Q: The target is a DUF1905 domain-containing protein from Gemmatimonadota: MSVSYGGEFTAKLRRYPGKGGWTFAPVPEEYAPRVTHGWGRTPVHATVDGVTWETSVWRGKNGETLLAIPKHVRRGKGDGDAVRVAIRFTAL

The starting nanobody, numbered sequentially: QVQLQESGGGLVQPGGSLRLSCAASGSVESILFMGWYRQPPGKQREWVATINNGGDTKYADSVKGRFAISRDNAKNTVYLQMNDLKPEDTAVYYCNAFDEEGDSWGQGTQVTVSS

The two are predicted to dock like this:
Amino acid sequence: MSVSYGGEFTAKLRRYPGKGGWTFAPVPEEYAPRVTHGWGRTPVHATVDGVTWETSVWRGKNGETLLAIPKHVRRGKGDGDAVRVAIRFTAL
Amino acid sequence: QVQLQESGGGLVQPGGSLRLSCAASGSVESILFMGWYRQPPGKQREWVATINNGGDTKYADSVKGRFAISRDNAKNTVYLQMNDLKPEDTAVYYCNAFDEEGDSWGQGTQVTVSS
């Protein structure tokens, strides 16, 4: 028996040039995992604009939780653009 | 993409040791983290240990001091040395790799600790 957590929200994409130029969607605190698996990372199932894949979210030192959005998922969207996000993870 | 293959599982008595291996192949150059998770019987998968590209390691509290994760960069292989094994360490152990495309998982290797 397992319990799933997470939620659905709209996020504004942000590009972080210092991490290989990855593009992230901020995760609202109410949906963010509280427990991480080293370096602020927690595995999730993510759905962005209808595309579902297994990945992880990252909690930074400032407490902000970010979801990296691969190029094939964001399909031309970039910094400042909106995406519809759903994440799901199990408790730990 | 990244393919992962675990090996080294088996049956061991309490207090014994095992060494798990996980070989990565495919698009291995972009991997940021590799690690181990485990799924005990009837329970959810839980984190065990993670190693980054620089060789830095982190562990779940339940395994600190008993397990050691390491890697051989030339072989793109990660190891989990498990010492002082206990019945509660019984689980299917999964190798994990994370890169910009997401998480990759192996098929799992069974570890059983029983007298």

A: Nothing here has been made or tested; all structures and binding effects are predictions.

Q: Do you estimate that the binder swaps K58->F and D103->Y strengthen, weaken or preserve binding?

A: Weaken it greatly, by this estimate, with no reliable pose. Originally, K58 lies against target G38 and W39, while D103 in CDR3 forms a salt bridge with target R41 and hydrogen-bonds to S56. Tyrosine forfeits that charge, though either swap could be responsible. The start remains the incumbent.

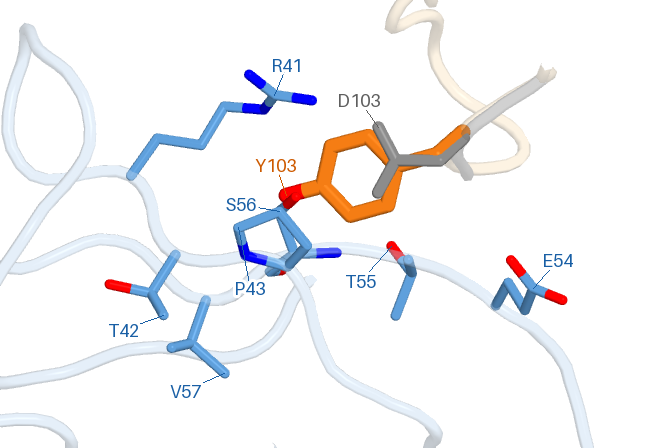
D103->Y laid onto the earlier pose near target R41, E54 and S56, with old side chains gray, new ones orange and target residues blue. The close-ups each come from a single predicted structure, whose polar contacts are dashed; a bond that most other predictions lack is treated as absent in the text.

Q: Any binding benefit from D56->E and K58->Y?

A: No predicted benefit, no harm. In CDR2, Y58 keeps the contact with target W39 but not G38, and E56 slips off W39. Binder E100 gains a salt bridge to target R74, perhaps compensating. Neither swap is kept.

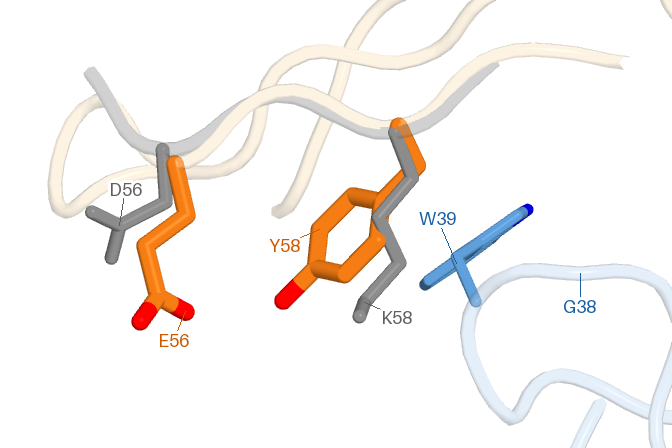
D56->E and K58->Y by target G38 and W39, with the old binder laid onto the new pose.

Q: Does the binder bind better with T50->H and D99->W?

A: No, about the same in the model. H50 reaches beyond target W39 to H37 and hydrogen-bonds to R41, while position 99 only grazes target W22 either way. The added contacts bring no gain, so the incumbent stays.

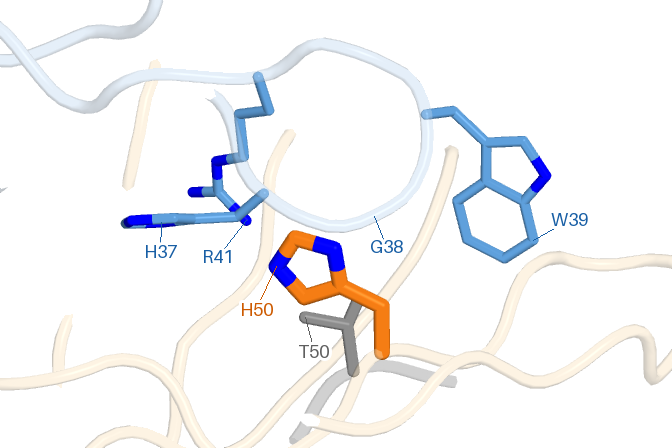
T50->H near target H37, W39 and R41.

Q: What would you expect from G102->Y and D103->I?

A: Probably stronger binding. Where glycine hardly reached the target, Y102 rests against its W53, P70 and H72, hydrogen-bonding to H72. I103 gives up the salt bridge but lies against target P43, T55 and S56 and keeps the backbone hydrogen bond with E54. Covering more nonpolar surface plausibly helps. This becomes the incumbent.

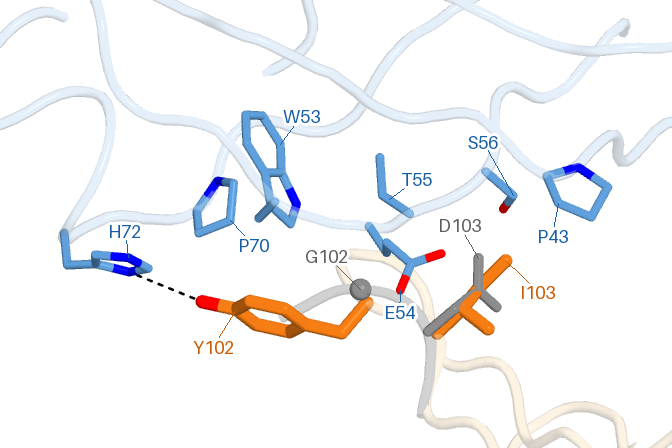
G102->Y and D103->I among target P43, W53, T55, P70 and H72.

Q: Do N52->S and I103->F leave binding unchanged?

A: No, predicted binding goes down. S52 still touches target W39, but F103 loses target S56 and its neighbor Y102 loses target P70. The larger ring may fit poorly along this strand. Both swaps are dropped.

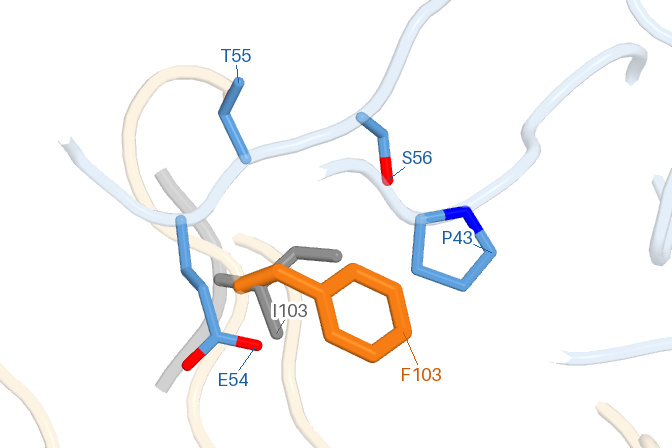
I103->F beside target P43, E54, T55 and S56.

Q: So if I introduce T57->S and F98->W, does binding go down?

A: No, it is predicted to hold steady. Position 57 only brushes target W39 either way. W98 retains phenylalanine's contacts with target P43 and S56 and adds R41, without evident profit. The incumbent stands.

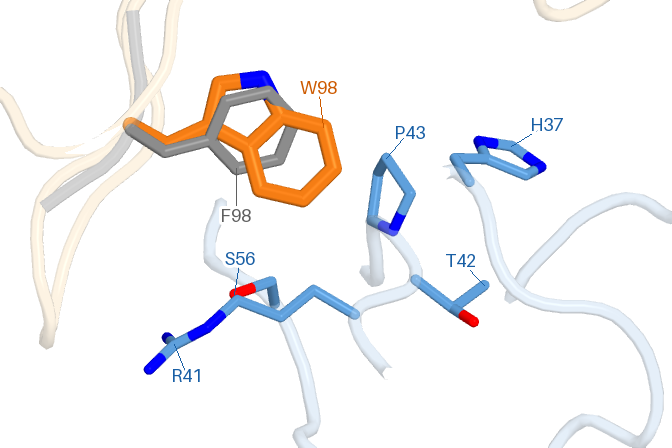
F98->W near target R41, P43 and S56.

Q: What is your best estimate for T50->W and E101->W?

A: Much weaker binding. W50 spreads over target H37, G38, W39 and R41 but loses threonine's hydrogen bond to the H37 backbone. W101 adds target A68 and I69 to glutamate's W22 and P70. Crowding or the lost charge might outweigh the extra contact. Neither is kept.

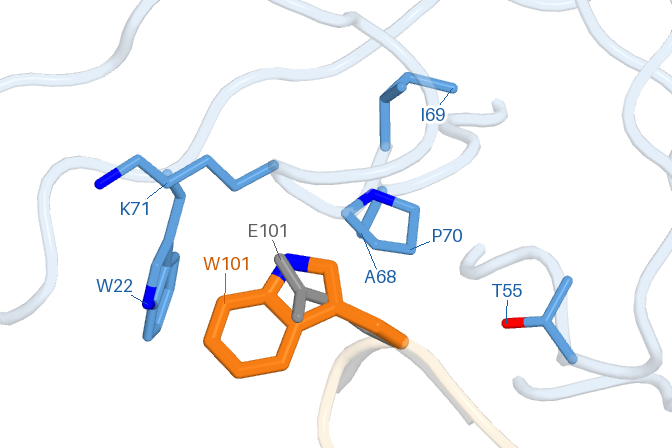
E101->W against target W22, A68, I69 and P70.

Q: Any benefit from L32->K and K58->R?

A: Yes, a predicted benefit. In CDR1, L32 was only skimming target R41, and K32 has no lasting contact. R58 covers target G38 and W39 as lysine did. Arginine's flat, charged tip may suit the tryptophan ring, though the contacts don't settle which swap helps. Both enter the incumbent.

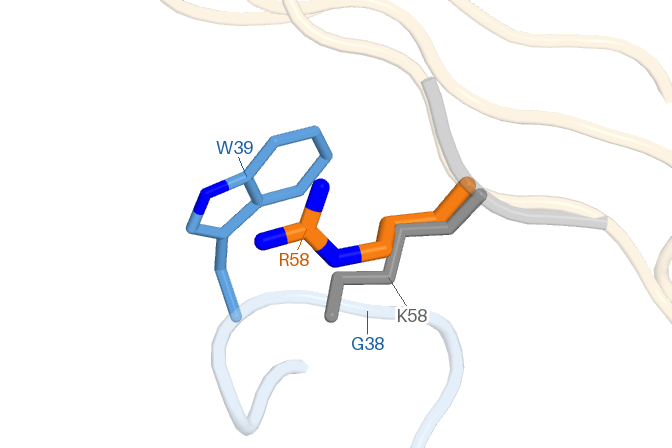
K58->R beside target G38 and W39.

Q: Is binding better with T57->I and E100->L?

A: No, it is modelled as worse. I57 remains marginal to target W39, while L100 keeps target W22 and adds W58. Removing an acid near target R41 may cost more than the packing returns. The incumbent stays.

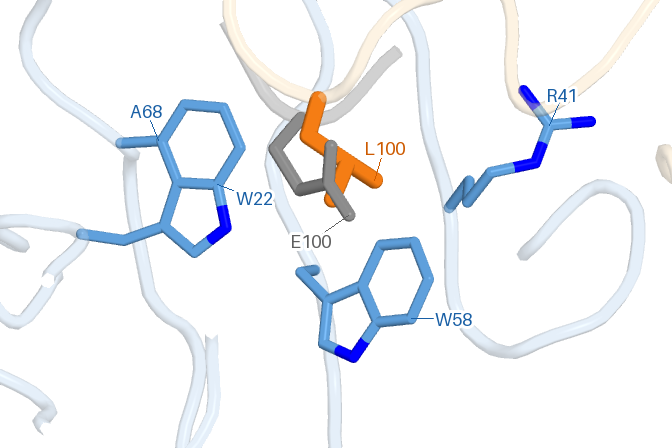
E100->L near target W22, R41 and W58.

Q: What should F98->L and E100->D do to binding?

A: Probably weaken it. L98 still meets target R41, and D100 keeps target W22 while gaining a salt bridge to R41. These contacts don't explain the decline, but charge alone seems insufficient at position 100. Both are discarded.

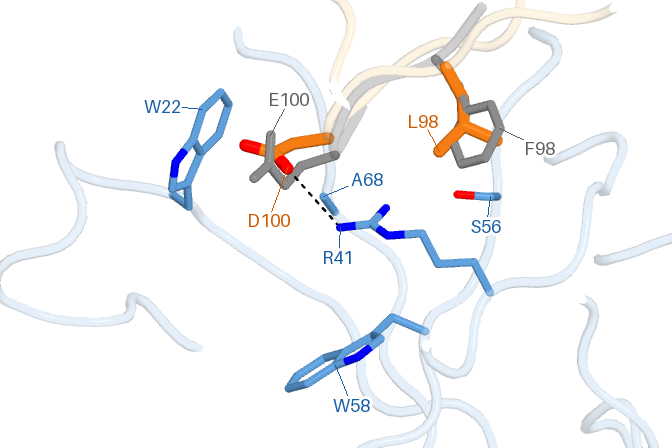
F98->L and E100->D near target W22, R41 and W58.

Q: Is binding unchanged by D99->N and I103->N?

A: No, predicted binding goes up. Position 99 stays peripheral. N103 trades isoleucine's contacts with target P43 and S56 for a hydrogen bond to R41, retaining the backbone bond with E54. Binder Y37 and N96 now also hydrogen-bond to that arginine, and this polar network may explain the gain. The variant becomes the incumbent.

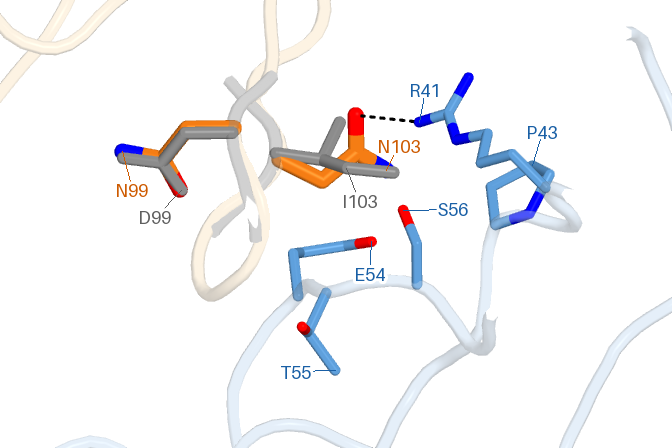
D99->N and I103->N near target R41, E54 and T55.

Q: If I introduce E101->S and N103->I, does binding go down?

A: Yes, it drops in the prediction. S101 keeps its backbone hydrogen bonds but no longer reaches target P70. I103 regains target P43, yet both it and binder N96 lack the bond to target R41. Either loss could matter, and the incumbent remains.

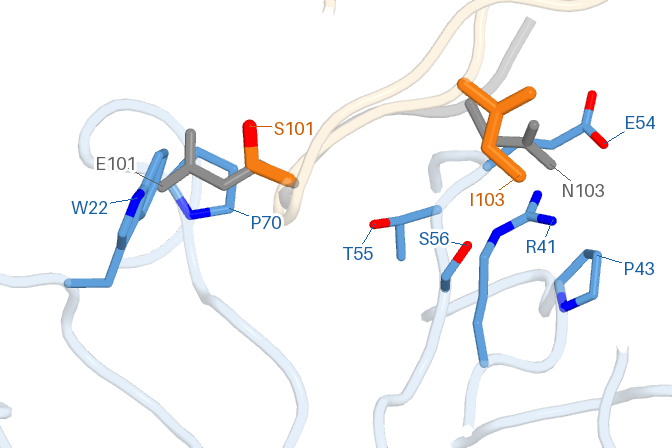
E101->S and N103->I near target W22, R41, P43 and P70.

Q: Do Y102->G and N103->F strengthen, weaken or preserve binding?

A: Weaken it sharply, by this estimate, and the pose shifts. Glycine vacates target W53 and P70. F103 lies along the target strand from E54 to S56 but cannot hydrogen-bond to R41, and binder Y37 loses that bond too. Disturbing both sites together is the likely cost. Neither swap survives.

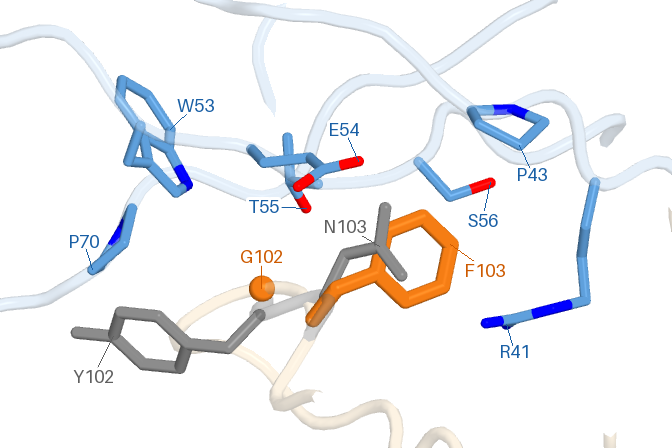
Y102->G and N103->F near target R41, W53, E54 and P70.

Q: Any benefit from D56->E and F98->A?

A: No benefit or harm is predicted. E56 still touches target W39. A98 keeps target R41 but loses W58, while binder framework residues R45 and W47 gain backbone bonds to target L92. The ring at 98 appears dispensable here. The incumbent is retained.

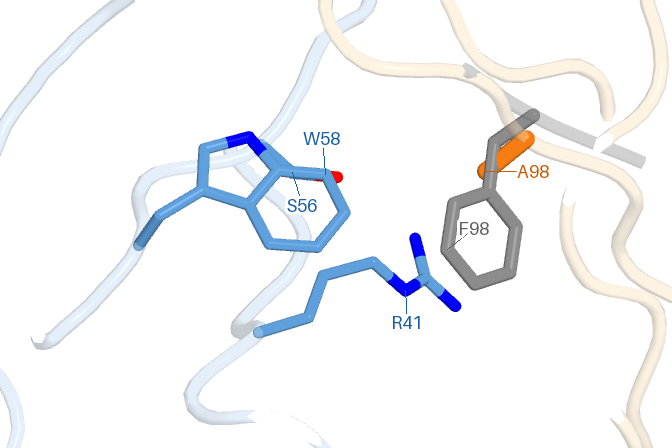
F98->A near target R41, S56 and W58.

Q: Does it bind better with F33->L and T50->A?

A: No, far worse in the model. L33 keeps target W39 but exchanges W58 for R41. A50 scarcely reaches target W39, and binder D56 loses it. Shrinking both side chains probably loosens the fit around these tryptophans, so both swaps are rejected.

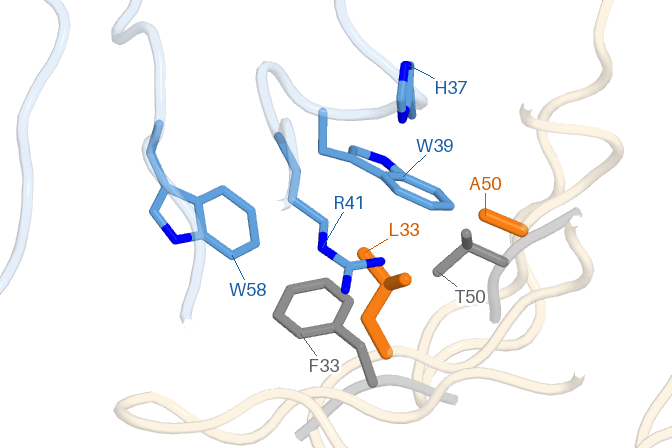
F33->L and T50->A near target W39, R41 and W58.

Q: What would you expect E101->P and Y102->W to do?

A: Probably weaken binding. P101 keeps target W22 and P70 but loses the backbone hydrogen bond to W53. W102 holds target W53 while swapping P70 for H72. Proline's rigidity or the bigger ring may misalign the loop. The incumbent stays.

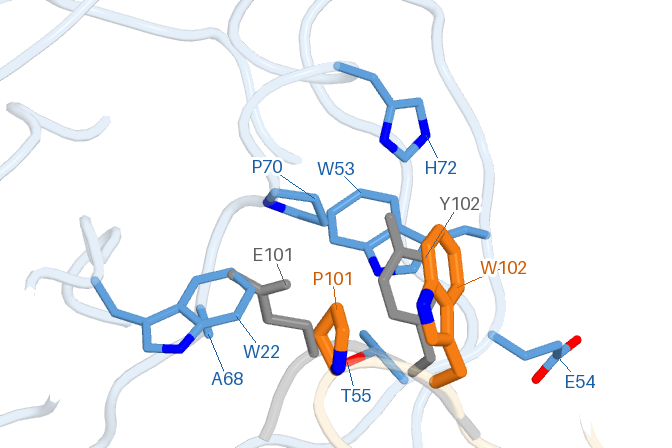
E101->P and Y102->W near target W22, W53, P70 and H72.

Q: Do N99->I and E101->K leave binding unchanged?

A: No, predicted binding falls steeply. I99 loses asparagine's faint touch on target W58. K101 keeps target W22 and P70 but loses the backbone bond to W53, and binder E100 lets go of target W22 and W58. Charge reversal near target K71 may be unfavorable. Neither is kept.

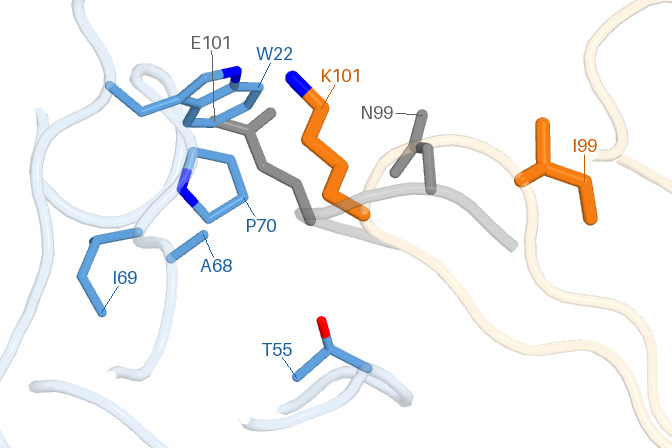
N99->I and E101->K near target W22, T55 and P70.

Q: Which design is best overall?

A: The incumbent carrying L32->K, K58->R, D99->N, G102->Y and D103->N, predicted to bind far better than the start, with a confidently modelled interface.

Its sequence: QVQLQESGGGLVQPGGSLRLSCAASGSVESIKFMGWYRQPPGKQREWVATINNGGDTRYADSVKGRFAISRDNAKNTVYLQMNDLKPEDTAVYYCNAFNEEYNSWGQGTQVTVSS

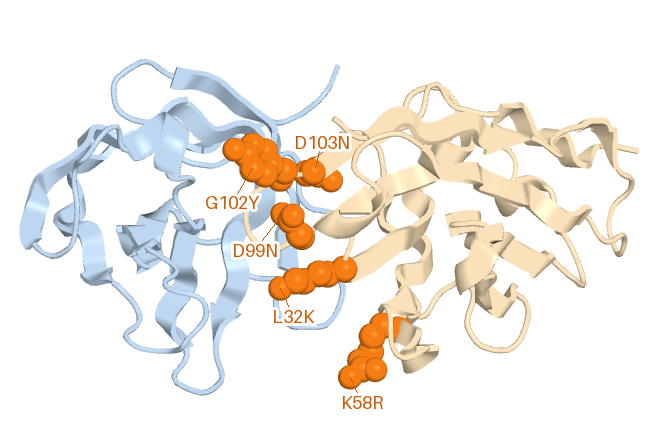
The final complex, with the target pale blue, the binder pale orange and side chains changed from the start as orange spheres.

Q: What does this target want from a binder?

A: The predictions favor a CDR3 running along the target's W53 to T55 strand through backbone hydrogen bonds, with tyrosine at 102 covering target W53 and P70. They favor a small polar side chain at 103, where asparagine joins binder Y37 and N96 around target R41. Binder F33, T50 and R58 enclose target W39, and glutamates at 100 and 101 lie against target W22. Position 98 is more forgiving.

Changes to avoid are aromatics at 103, replacing either glutamate, and shrinking 33 and 50 together. Since the swaps come in pairs, these individual preferences are inferences, and extra contact alone does not reliably improve predicted binding.